# Refining a three-helix minibinder against an ABC transporter domain

The target is the ABC transporter domain-containing protein from Euteleostomi.

Target sequence: MGELTPVNGIRHAHRNLKIGYFSQHHVDQLDLNVCSIELLLNKFPGRNEEEYRHQLGGYGITGELATRPVASLSGGQKSRVAFAQMTMPW

Starting binder sequence: HFRSKLAKRFDKQVKRFERILRRAKKRAKSKDDWIDQMVKYYLRFTKVMIEEFLDVADEFGIEVTDEEILEFYETASRRFIRIYRKVQ

Backbone model:
Amino acid sequence: MGELTPVNGIRHAHRNLKIGYFSQHHVDQLDLNVCSIELLLNKFPGRNEEEYRHQLGGYGITGELATRPVASLSGGQKSRVAFAQMTMPW
Amino acid sequence: HFRSKLAKRFDKQVKRFERILRRAKKRAKSKDDWIDQMVKYYLRFTKVMIEEFLDVADEFGIEVTDEEILEFYETASRRFIRIYRKVQ
């Protein structure tokens, strides 16, 4: 009797693809074409620029990093921008 | 029931990760280290919760859509942020 192809092996491959896909969602939902300040302004309008800079600064996104396109940030910096967004008061 | 089992697994992981974050906060060497730890555990928590969701769905023979997985991911993400706010 030869080894049967296990159903679990096929399910694990499909499952791992779904896990991988959704594990990137926090970054994938960021608008890559705007800067971090504009990203927060668009989602949480009605605050001044200094408030958005303060929020981003709490996650190490300071100075020109806050004004360059999100696309140009490292993966770690993108995650920090996502966290600034997720933890925005209100 | 599917929802009841999922809720129990979710609650268990919430309690576990609250303990993990409290320990990480105590041991953080700097604010930057704390942010790194928080990001690491967010990614781990959301991954674990997607895994739990899929495992419970498989146990009950329920096929779930990408929209349902995303909704659950967002629920887990919001709960982690609540844990983070409670701990810091």

Every structure here is a computed prediction, and every change in binding is a computer model's judgement of such a predicted interface, not a laboratory measurement.

## 1. Asp36Trp/Asp58Gln/Asp66Tyr/Tyr73Met

Should Asp36Trp/Asp58Gln/Asp66Tyr/Tyr73Met be adopted, the target is predicted to be held much more weakly, so the starting design remained the template. In it, three binder aspartates formed salt bridges: Asp36 and Asp58 on helix 2 with the target's Arg80 and Arg11, and Asp66 on helix 3 with Lys18. Tyr73, also on helix 3, packed against Phe22 and His25 and hydrogen-bonded to the backbone of His26. The mutant could not be placed reliably, so its new contacts are unknown. Removing three negative charges that faced basic residues probably contributed.

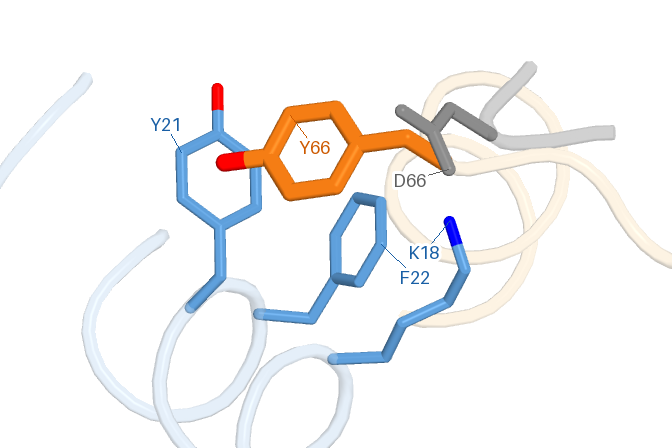
Asp66Tyr laid onto the earlier design's pose, with the old side chain in gray, the new one in orange and the target's Lys18, Tyr21 and Phe22 in blue. The close-ups each come from a single predicted structure, whose polar contacts are dashed; some don't hold up in repeat predictions, and the text doesn't count them.

## 2. Val39Ile/Asp58Glu

Variant Val39Ile/Asp58Glu is annotated as affinity-enhancing by the model, and both edits were carried into the template. On helix 2, Val39 had touched only the target's Phe83; Ile39 reached Ser79 and Arg80 as well. Glu58 kept the salt bridge with Arg11 and added packing against it. The larger side chain at 39 may simply cover more of the target, though the two edits were not separated.

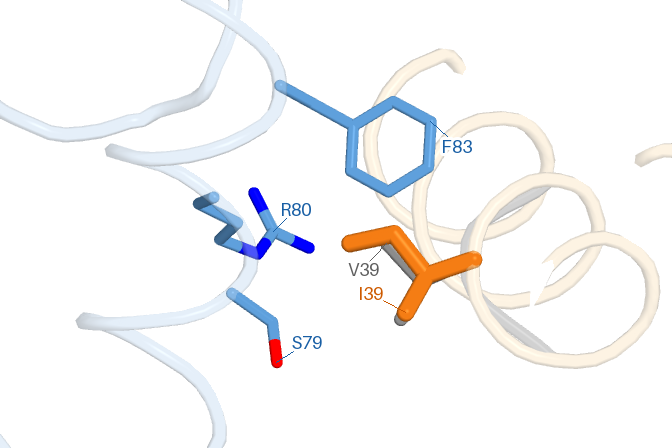
Val39Ile beside the target's Ser79, Arg80 and Phe83.

## 3. Glu51Trp/Arg85Trp

Glu51Trp/Arg85Trp is expected to leave binding about as it is, and the template was kept. On helix 2, Glu51 had packed on the target's Ile19, while Trp51 also met His12 and Arg15. On helix 3, Arg85 had only grazed Met86, Thr87 and Met88; Trp85 settled against Thr87. Both aromatic rings found partners, yet no net gain was predicted. The contacts do not say why.

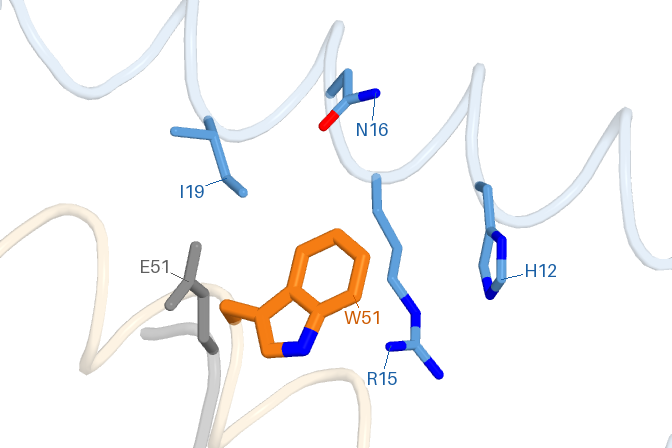
Glu51Trp beside the target's His12, Arg15, Asn16 and Ile19.

## 4. Lys5Arg/Ala7Glu/Ile39Val/Tyr73Phe

Lys5Arg/Ala7Glu/Ile39Val/Tyr73Phe in the binder is expected to lower affinity for the target, so none of the four was kept. Positions 5 and 7, on helix 1, had no lasting contact with the target before or after. Val39 retained Phe83 but lost Ser79 and Arg80. Phe73 packed on Phe22 and His25, but without the tyrosine's hydroxyl it lost the hydrogen bond to the backbone of His26. A smaller side chain at 39 and that missing hydroxyl are both plausible causes.

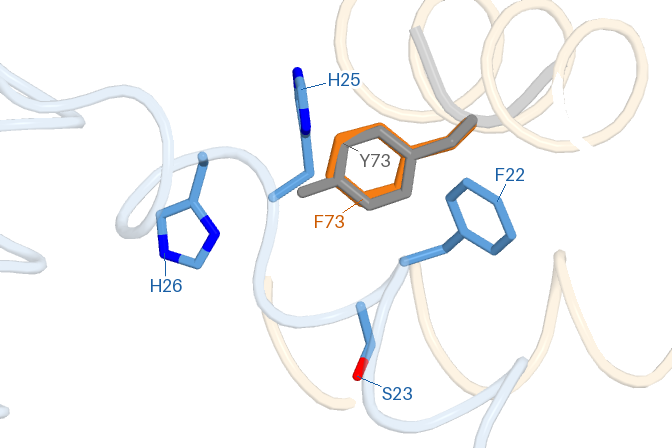
Tyr73Phe beside the target's Phe22, Ser23, His25 and His26.

## 5. Lys31Leu/Tyr42Ser/Ile50Met/Asp66Gln

In the presence of Lys31Leu/Tyr42Ser/Ile50Met/Asp66Gln, binding to the target appears greatly diminished in the prediction, and the template stood. There, helix 2 used Lys31 against the target's Gly58, Tyr42 against His26, Phe83 and Met86, and Ile50 against Ile19 and Phe22, while Asp66 on helix 3 paired with Lys18. The mutant's predicted pose was too uncertain to show what replaced these contacts. Serine is small and polar, a doubtful substitute for tyrosine on a largely nonpolar patch.

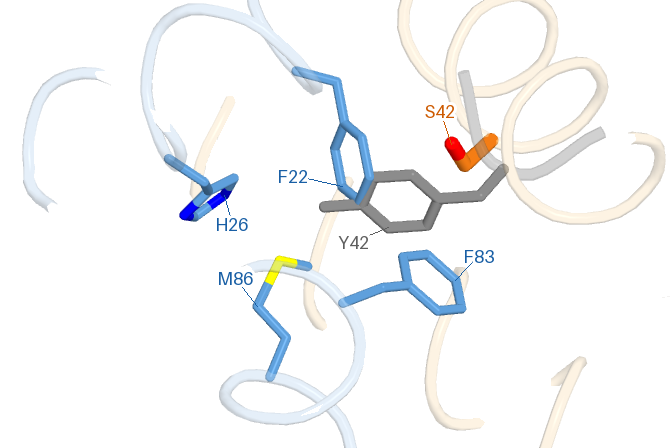
Tyr42Ser beside the target's Phe22, His26, Phe83 and Met86.

## 6. Lys47Met/Asp55Glu/Leu70Ile/Tyr73Asp

Should Lys47Met/Asp55Glu/Leu70Ile/Tyr73Asp be adopted, the target is predicted to be held much more weakly; the template was unchanged. On helix 2, Met47 kept Ile19 and added Ser23, but Glu55 lost the salt bridge that Asp55 had made with Arg15. On helix 3, Ile70 kept Phe22 but not His25, and Asp73 hydrogen-bonded to His26 while giving up the packing on His25. Replacing an aromatic ring with a small charged group is a likely part of the cost.

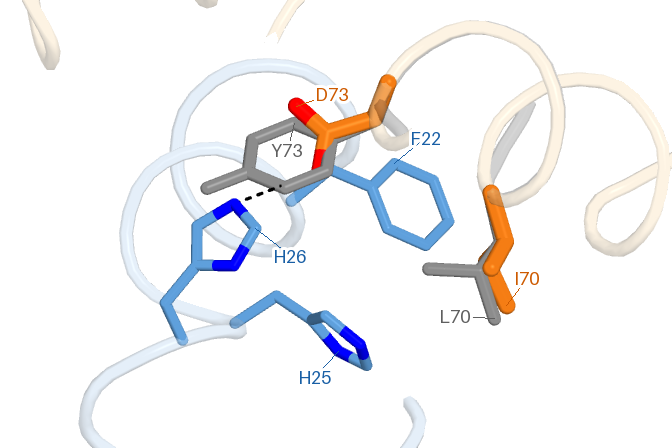
Tyr73Asp and Leu70Ile beside the target's Phe22, His25 and His26.

## 7. Glu58Asp/Asp66Gly/Ile69Tyr/Arg85His

Variant Glu58Asp/Asp66Gly/Ile69Tyr/Arg85His is annotated as affinity-lowering by the model, and the template was retained. On helix 2, Asp58 lost Arg11 and merely brushed Arg15. On helix 3, Gly66 could not replace the aspartate's salt bridge with Lys18. Tyr69 did well by comparison, keeping Lys18 and Phe22, adding Ile10 and hydrogen-bonding to Lys18, and His85 packed on Thr87. The lost acidic contacts may have outweighed these gains.

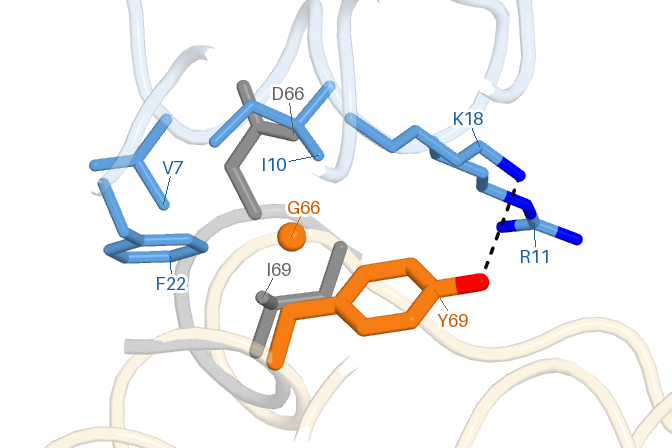
Ile69Tyr and Asp66Gly beside the target's Val7, Ile10, Arg11, Lys18 and Phe22.

## 8. Leu54Trp/Arg85Lys

Leu54Trp/Arg85Lys is expected to weaken binding, so the template carried on without them. Leu54, on helix 2, had packed on the target's Arg15; Trp54 touched Arg15, Lys18 and Ile19. Lys85, on helix 3, made only slight contact with Thr87, much as the arginine had. Elsewhere, the binder's Ile69 lost its packing on Lys18. The bulk of tryptophan may have disturbed its surroundings, but the contacts do not settle the matter.

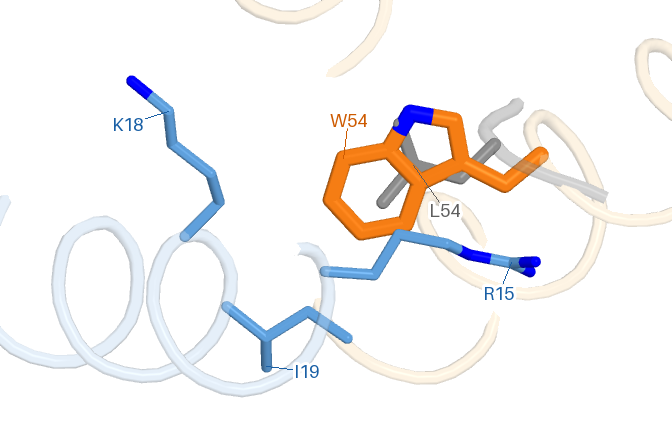
Leu54Trp beside the target's Arg15, Lys18 and Ile19.

## 9. Asp55Trp/Arg85His

Asp55Trp/Arg85His in the binder is expected to lower affinity for the target, and neither edit was kept. On helix 2, Asp55 had formed a salt bridge with the target's Arg15, whereas Trp55 held no steady contact at all. On helix 3, His85 packed on Thr87, where the arginine had made only light contact. Losing the negative charge opposite Arg15 is the likelier cause.

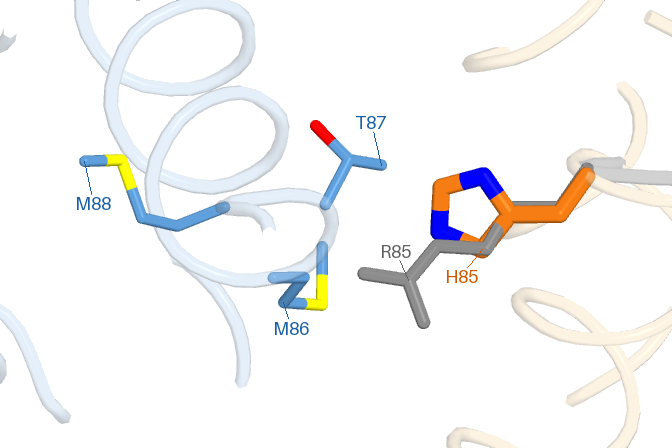
Arg85His beside the target's Met86, Thr87 and Met88.

## 10. Lys47Gln/Leu54Ser/Ile69Leu/Ser77Val

In the presence of Lys47Gln/Leu54Ser/Ile69Leu/Ser77Val, binding to the target appears greatly diminished by prediction, and the template held its place. The whole binder shifted on the target. On helix 2, Gln47 lost Ile19, and Ser54 gave up Arg15 for a faint touch on Arg11. On helix 3, Leu69 swapped Lys18 and Phe22 for His14, while Val77 stayed at the margin near Met86. The salt bridge from Asp66 to Lys18 also disappeared. Serine's small, polar side chain offers little packing at 54, which may have helped loosen the pose.

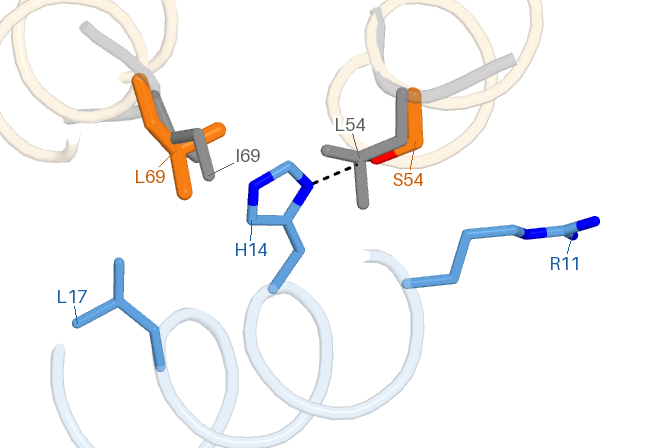
Ile69Leu and Leu54Ser beside the target's Arg11, His14 and Leu17, with the old binder laid onto the new pose.

## 11. Asp32Glu/Glu51Leu/Leu54Ala/Tyr84His

Should Asp32Glu/Glu51Leu/Leu54Ala/Tyr84His be adopted, the target is predicted to be held far more weakly, so the template was not altered. On helix 2, Glu32 kept its salt bridge with the target's Arg80, but the hydrogen bond from the residue's backbone was lost. Leu51 and Ala54 still packed on Ile19 and Arg15, respectively. On helix 3, His84 kept Thr87 but lost the tyrosine's hydrogen bond to Tyr59. These changes look modest beside so large a predicted drop, which they do not fully explain.

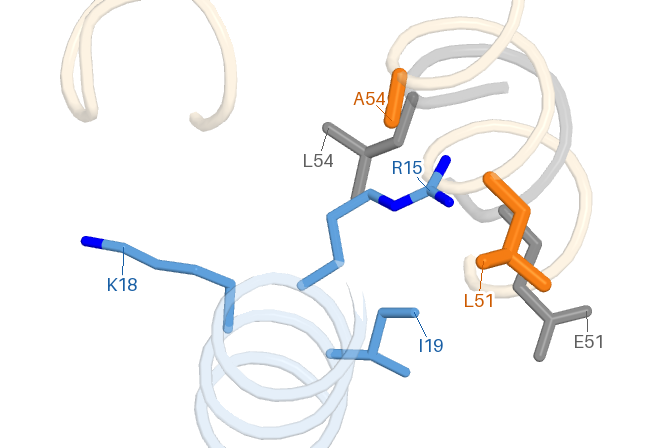
Glu51Leu and Leu54Ala beside the target's Arg15, Lys18 and Ile19.

## 12. Asp32Glu/Glu51Leu/Asp55Ser/Asp66Asn

Variant Asp32Glu/Glu51Leu/Asp55Ser/Asp66Asn is annotated as strongly affinity-lowering by the model, and the template survived intact. Glu32 and Leu51 behaved as in the previous mutant. Ser55, on helix 2, scarcely touched Arg15, where aspartate had made a salt bridge. Asn66, on helix 3, hydrogen-bonded to Lys18 but could no longer pair with it by charge. The loss of two negative charges facing basic residues probably mattered.

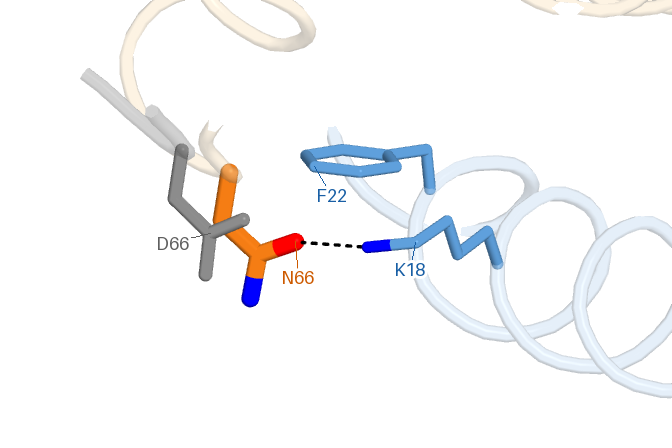
Asp66Asn beside the target's Lys18 and Phe22.

## 13. Tyr42Ile/Glu58Tyr

Tyr42Ile/Glu58Tyr is expected to weaken binding greatly, and the template was left alone. On helix 2, Ile42 kept the target's Phe83 but lost His26 and Met86. Tyr58 still packed on Arg11, without the salt bridge. Tyr84, on helix 3, also lost its contacts with Tyr59 and Thr87. Isoleucine is nonpolar, so greasiness alone does not seem to satisfy position 42.

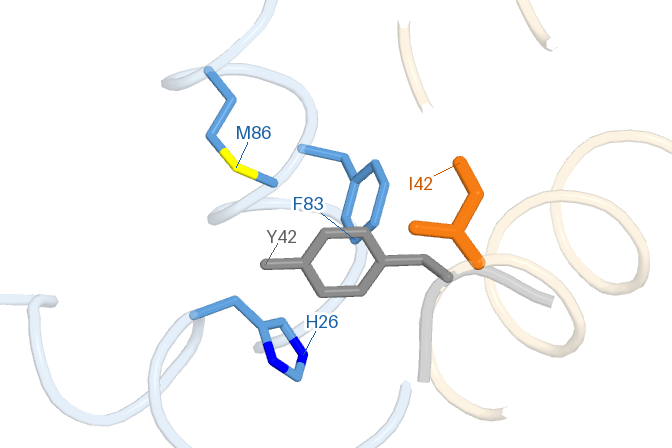
Tyr42Ile beside the target's His26, Phe83 and Met86.

## 14. Asp36Tyr/Tyr42Trp

Asp36Tyr/Tyr42Trp in the binder is expected to lower affinity for the target by a wide margin, so both were dropped. On helix 2, Trp42 held the same three partners as tyrosine: His26, Phe83 and Met86. Tyr36, however, barely met Arg80, with which Asp36 had formed a salt bridge. Tyr84, on helix 3, again lost Tyr59 and Thr87. The missing charge at 36 is a reasonable suspect, though tryptophan's bulk cannot be excluded.

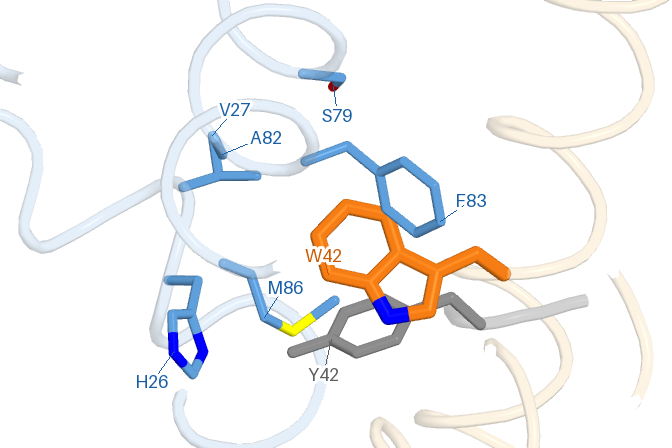
Tyr42Trp beside the target's His26, Val27, Ser79, Ala82, Phe83 and Met86.

## 15. Lys31His/Asp36Tyr

In the presence of Lys31His/Asp36Tyr, binding to the target appears diminished in the prediction, and the template persisted. At the start of helix 2's contact surface, His31 hydrogen-bonded to the backbone of Gly58, where Lys31 had only packed. Tyr36 once more lost the salt bridge with Arg80. An uncharged ring in place of an acid beside arginine probably cost more than the new hydrogen bond returned.

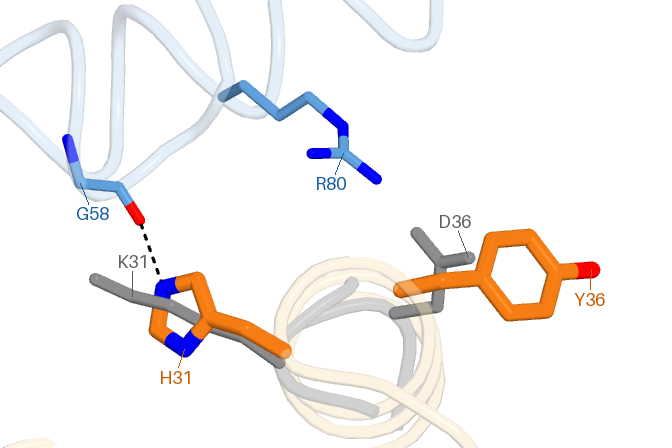
Lys31His and Asp36Tyr beside the target's Gly58 and Arg80.

## 16. Ile35Gln/Tyr73Ile

Should Ile35Gln/Tyr73Ile be adopted, the target is predicted to be held much more weakly, and the template stayed. In it, Ile35 on helix 2 packed on the target's Tyr59 and Arg80, while Tyr73 on helix 3 packed on His25 and hydrogen-bonded to the backbone of His26. No dependable arrangement was predicted for the mutant. Polar glutamine is a poor match for a packing role, and isoleucine has no hydroxyl to replace tyrosine's.

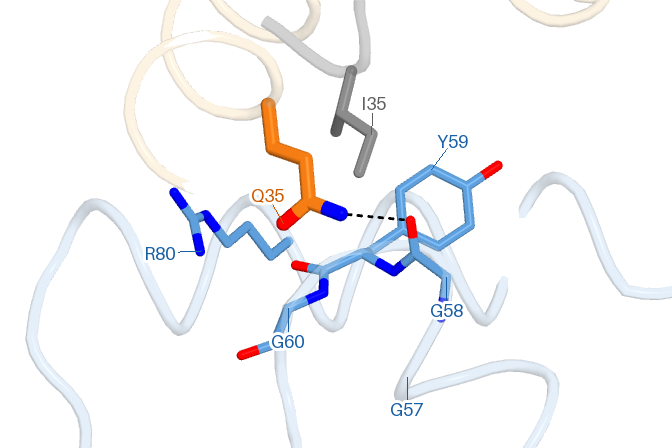
Ile35Gln beside the target's Gly57, Gly58, Tyr59, Gly60 and Arg80.

## 17. Lys31Arg/Tyr42Leu

Variant Lys31Arg/Tyr42Leu is annotated as affinity-enhancing by the model, and both edits entered the template. Both sit on helix 2. Arg31 hydrogen-bonded to the backbone of Gly58, and Leu42 kept His26, Phe83 and Met86. Nearby, Leu43 and Thr46 gained contacts with Ser23, although Glu58 lost its salt bridge with Arg11. Leucine's compact, nonpolar side chain seems to suit this patch, but the share owed to each edit is unknown.

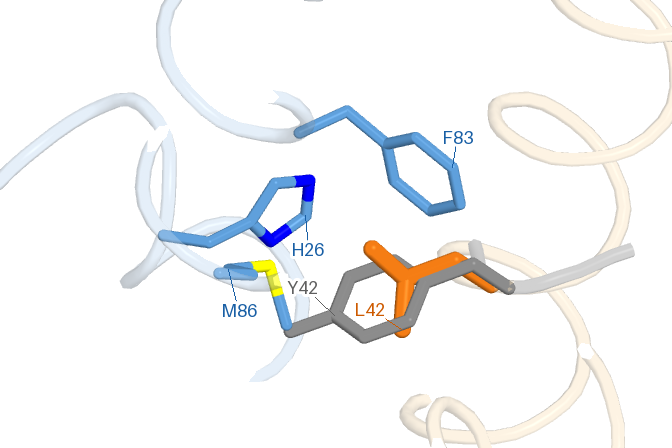
Tyr42Leu beside the target's His26, Phe83 and Met86.

## 18. Ile69Ser/Leu70Met

Ile69Ser/Leu70Met is expected to weaken binding, so the template kept Ile69 and Leu70. Both lie on helix 3. Ser69 still packed on the target's Phe22, and Met70 on Phe22 and His25. Across on helix 2, however, Leu43 and Thr46 lost their contacts with Ser23. Serine's smaller nonpolar surface may be one cause.

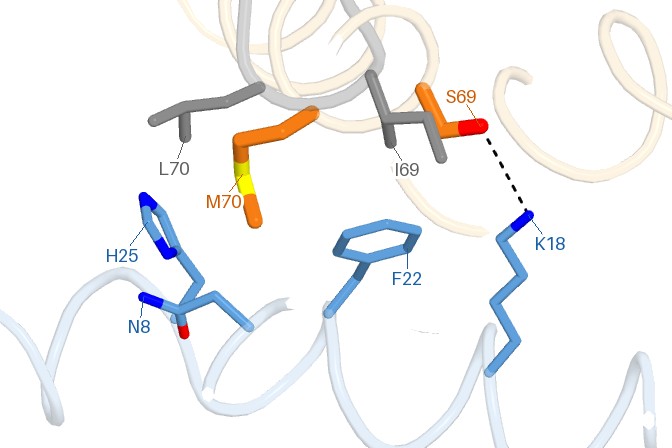
Leu70Met and Ile69Ser beside the target's Asn8, Lys18, Phe22 and His25.

## 19. Leu43Asn/Thr46Ile/Ile69Ser/Leu70Met

Leu43Asn/Thr46Ile/Ile69Ser/Leu70Met in the binder is expected to raise affinity for the target, and all four edits were adopted. Ser69 and Met70 packed as in the previous mutant. On helix 2, Asn43 exchanged packing on Ser23 for a hydrogen bond to His26, and Ile46 packed on Phe22 and Ser23. Since Ile69Ser/Leu70Met alone had been predicted unfavorable, the helix 2 pair appears to account for the predicted gain in this setting. Isoleucine's nonpolar side chain is a sensible partner for Phe22.

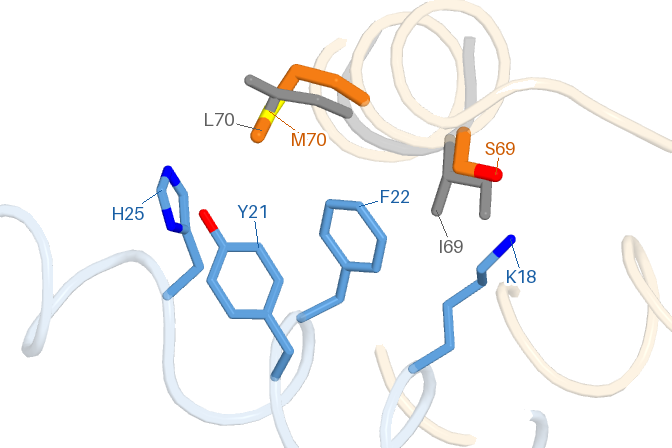
Leu70Met and Ile69Ser beside the target's Lys18, Tyr21, Phe22 and His25.

This last mutant was the best design overall, predicted to bind far better than the starting one.

Final binder sequence: HFRSKLAKRFDKQVKRFERILRRAKKRAKSRDDWIDQMIKYLNRFIKVMIEEFLDVAEEFGIEVTDEESMEFYETASRRFIRIYRKVQ

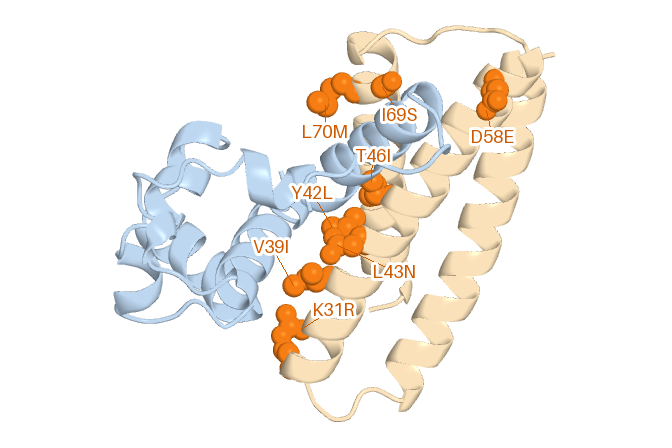
The whole final complex, with the target in pale blue, the binder in pale orange and the side chains that differ from the start as orange spheres.

## What this target wants from a binder

The predictions favor acids on the binder opposite the target's basic residues: Asp32 and Asp36 facing Arg80, Asp55 facing Arg15, and Asp66 facing Lys18. Every replacement tried at these positions came in a mutant predicted to bind less well, even glutamate at 32 and 55, though always alongside other edits. The Arg11 salt bridge looks less essential, since it vanished in a mutant with a predicted gain.

Between these charges, the predictions favor well-fitted nonpolar side chains. Ile35, Ile39, Leu42, Ile46 and Ile50 cover a surface that includes Tyr59, Phe83, Met86, Ile19 and Phe22. Shape appears to count: leucine came with a predicted gain at 42, whereas serine, isoleucine and tryptophan came with large predicted losses. Leu54 also seems best left alone, as larger and smaller replacements both accompanied a predicted loss of affinity.

Tyr73 is favored for both its ring and its hydroxyl; no substitute appeared in a mutant with a predicted gain. At 31, arginine looks promising, but histidine made a similar hydrogen bond in a mutant predicted to bind less well, so that contact alone guarantees nothing.

What to avoid, on these predictions, is removing acids that face basic residues, putting small polar groups where packing is needed, or adding bulk merely to gain contacts. Neighbors also need judging together: Ser69 and Met70 were part of a predicted gain only alongside Asn43 and Ile46.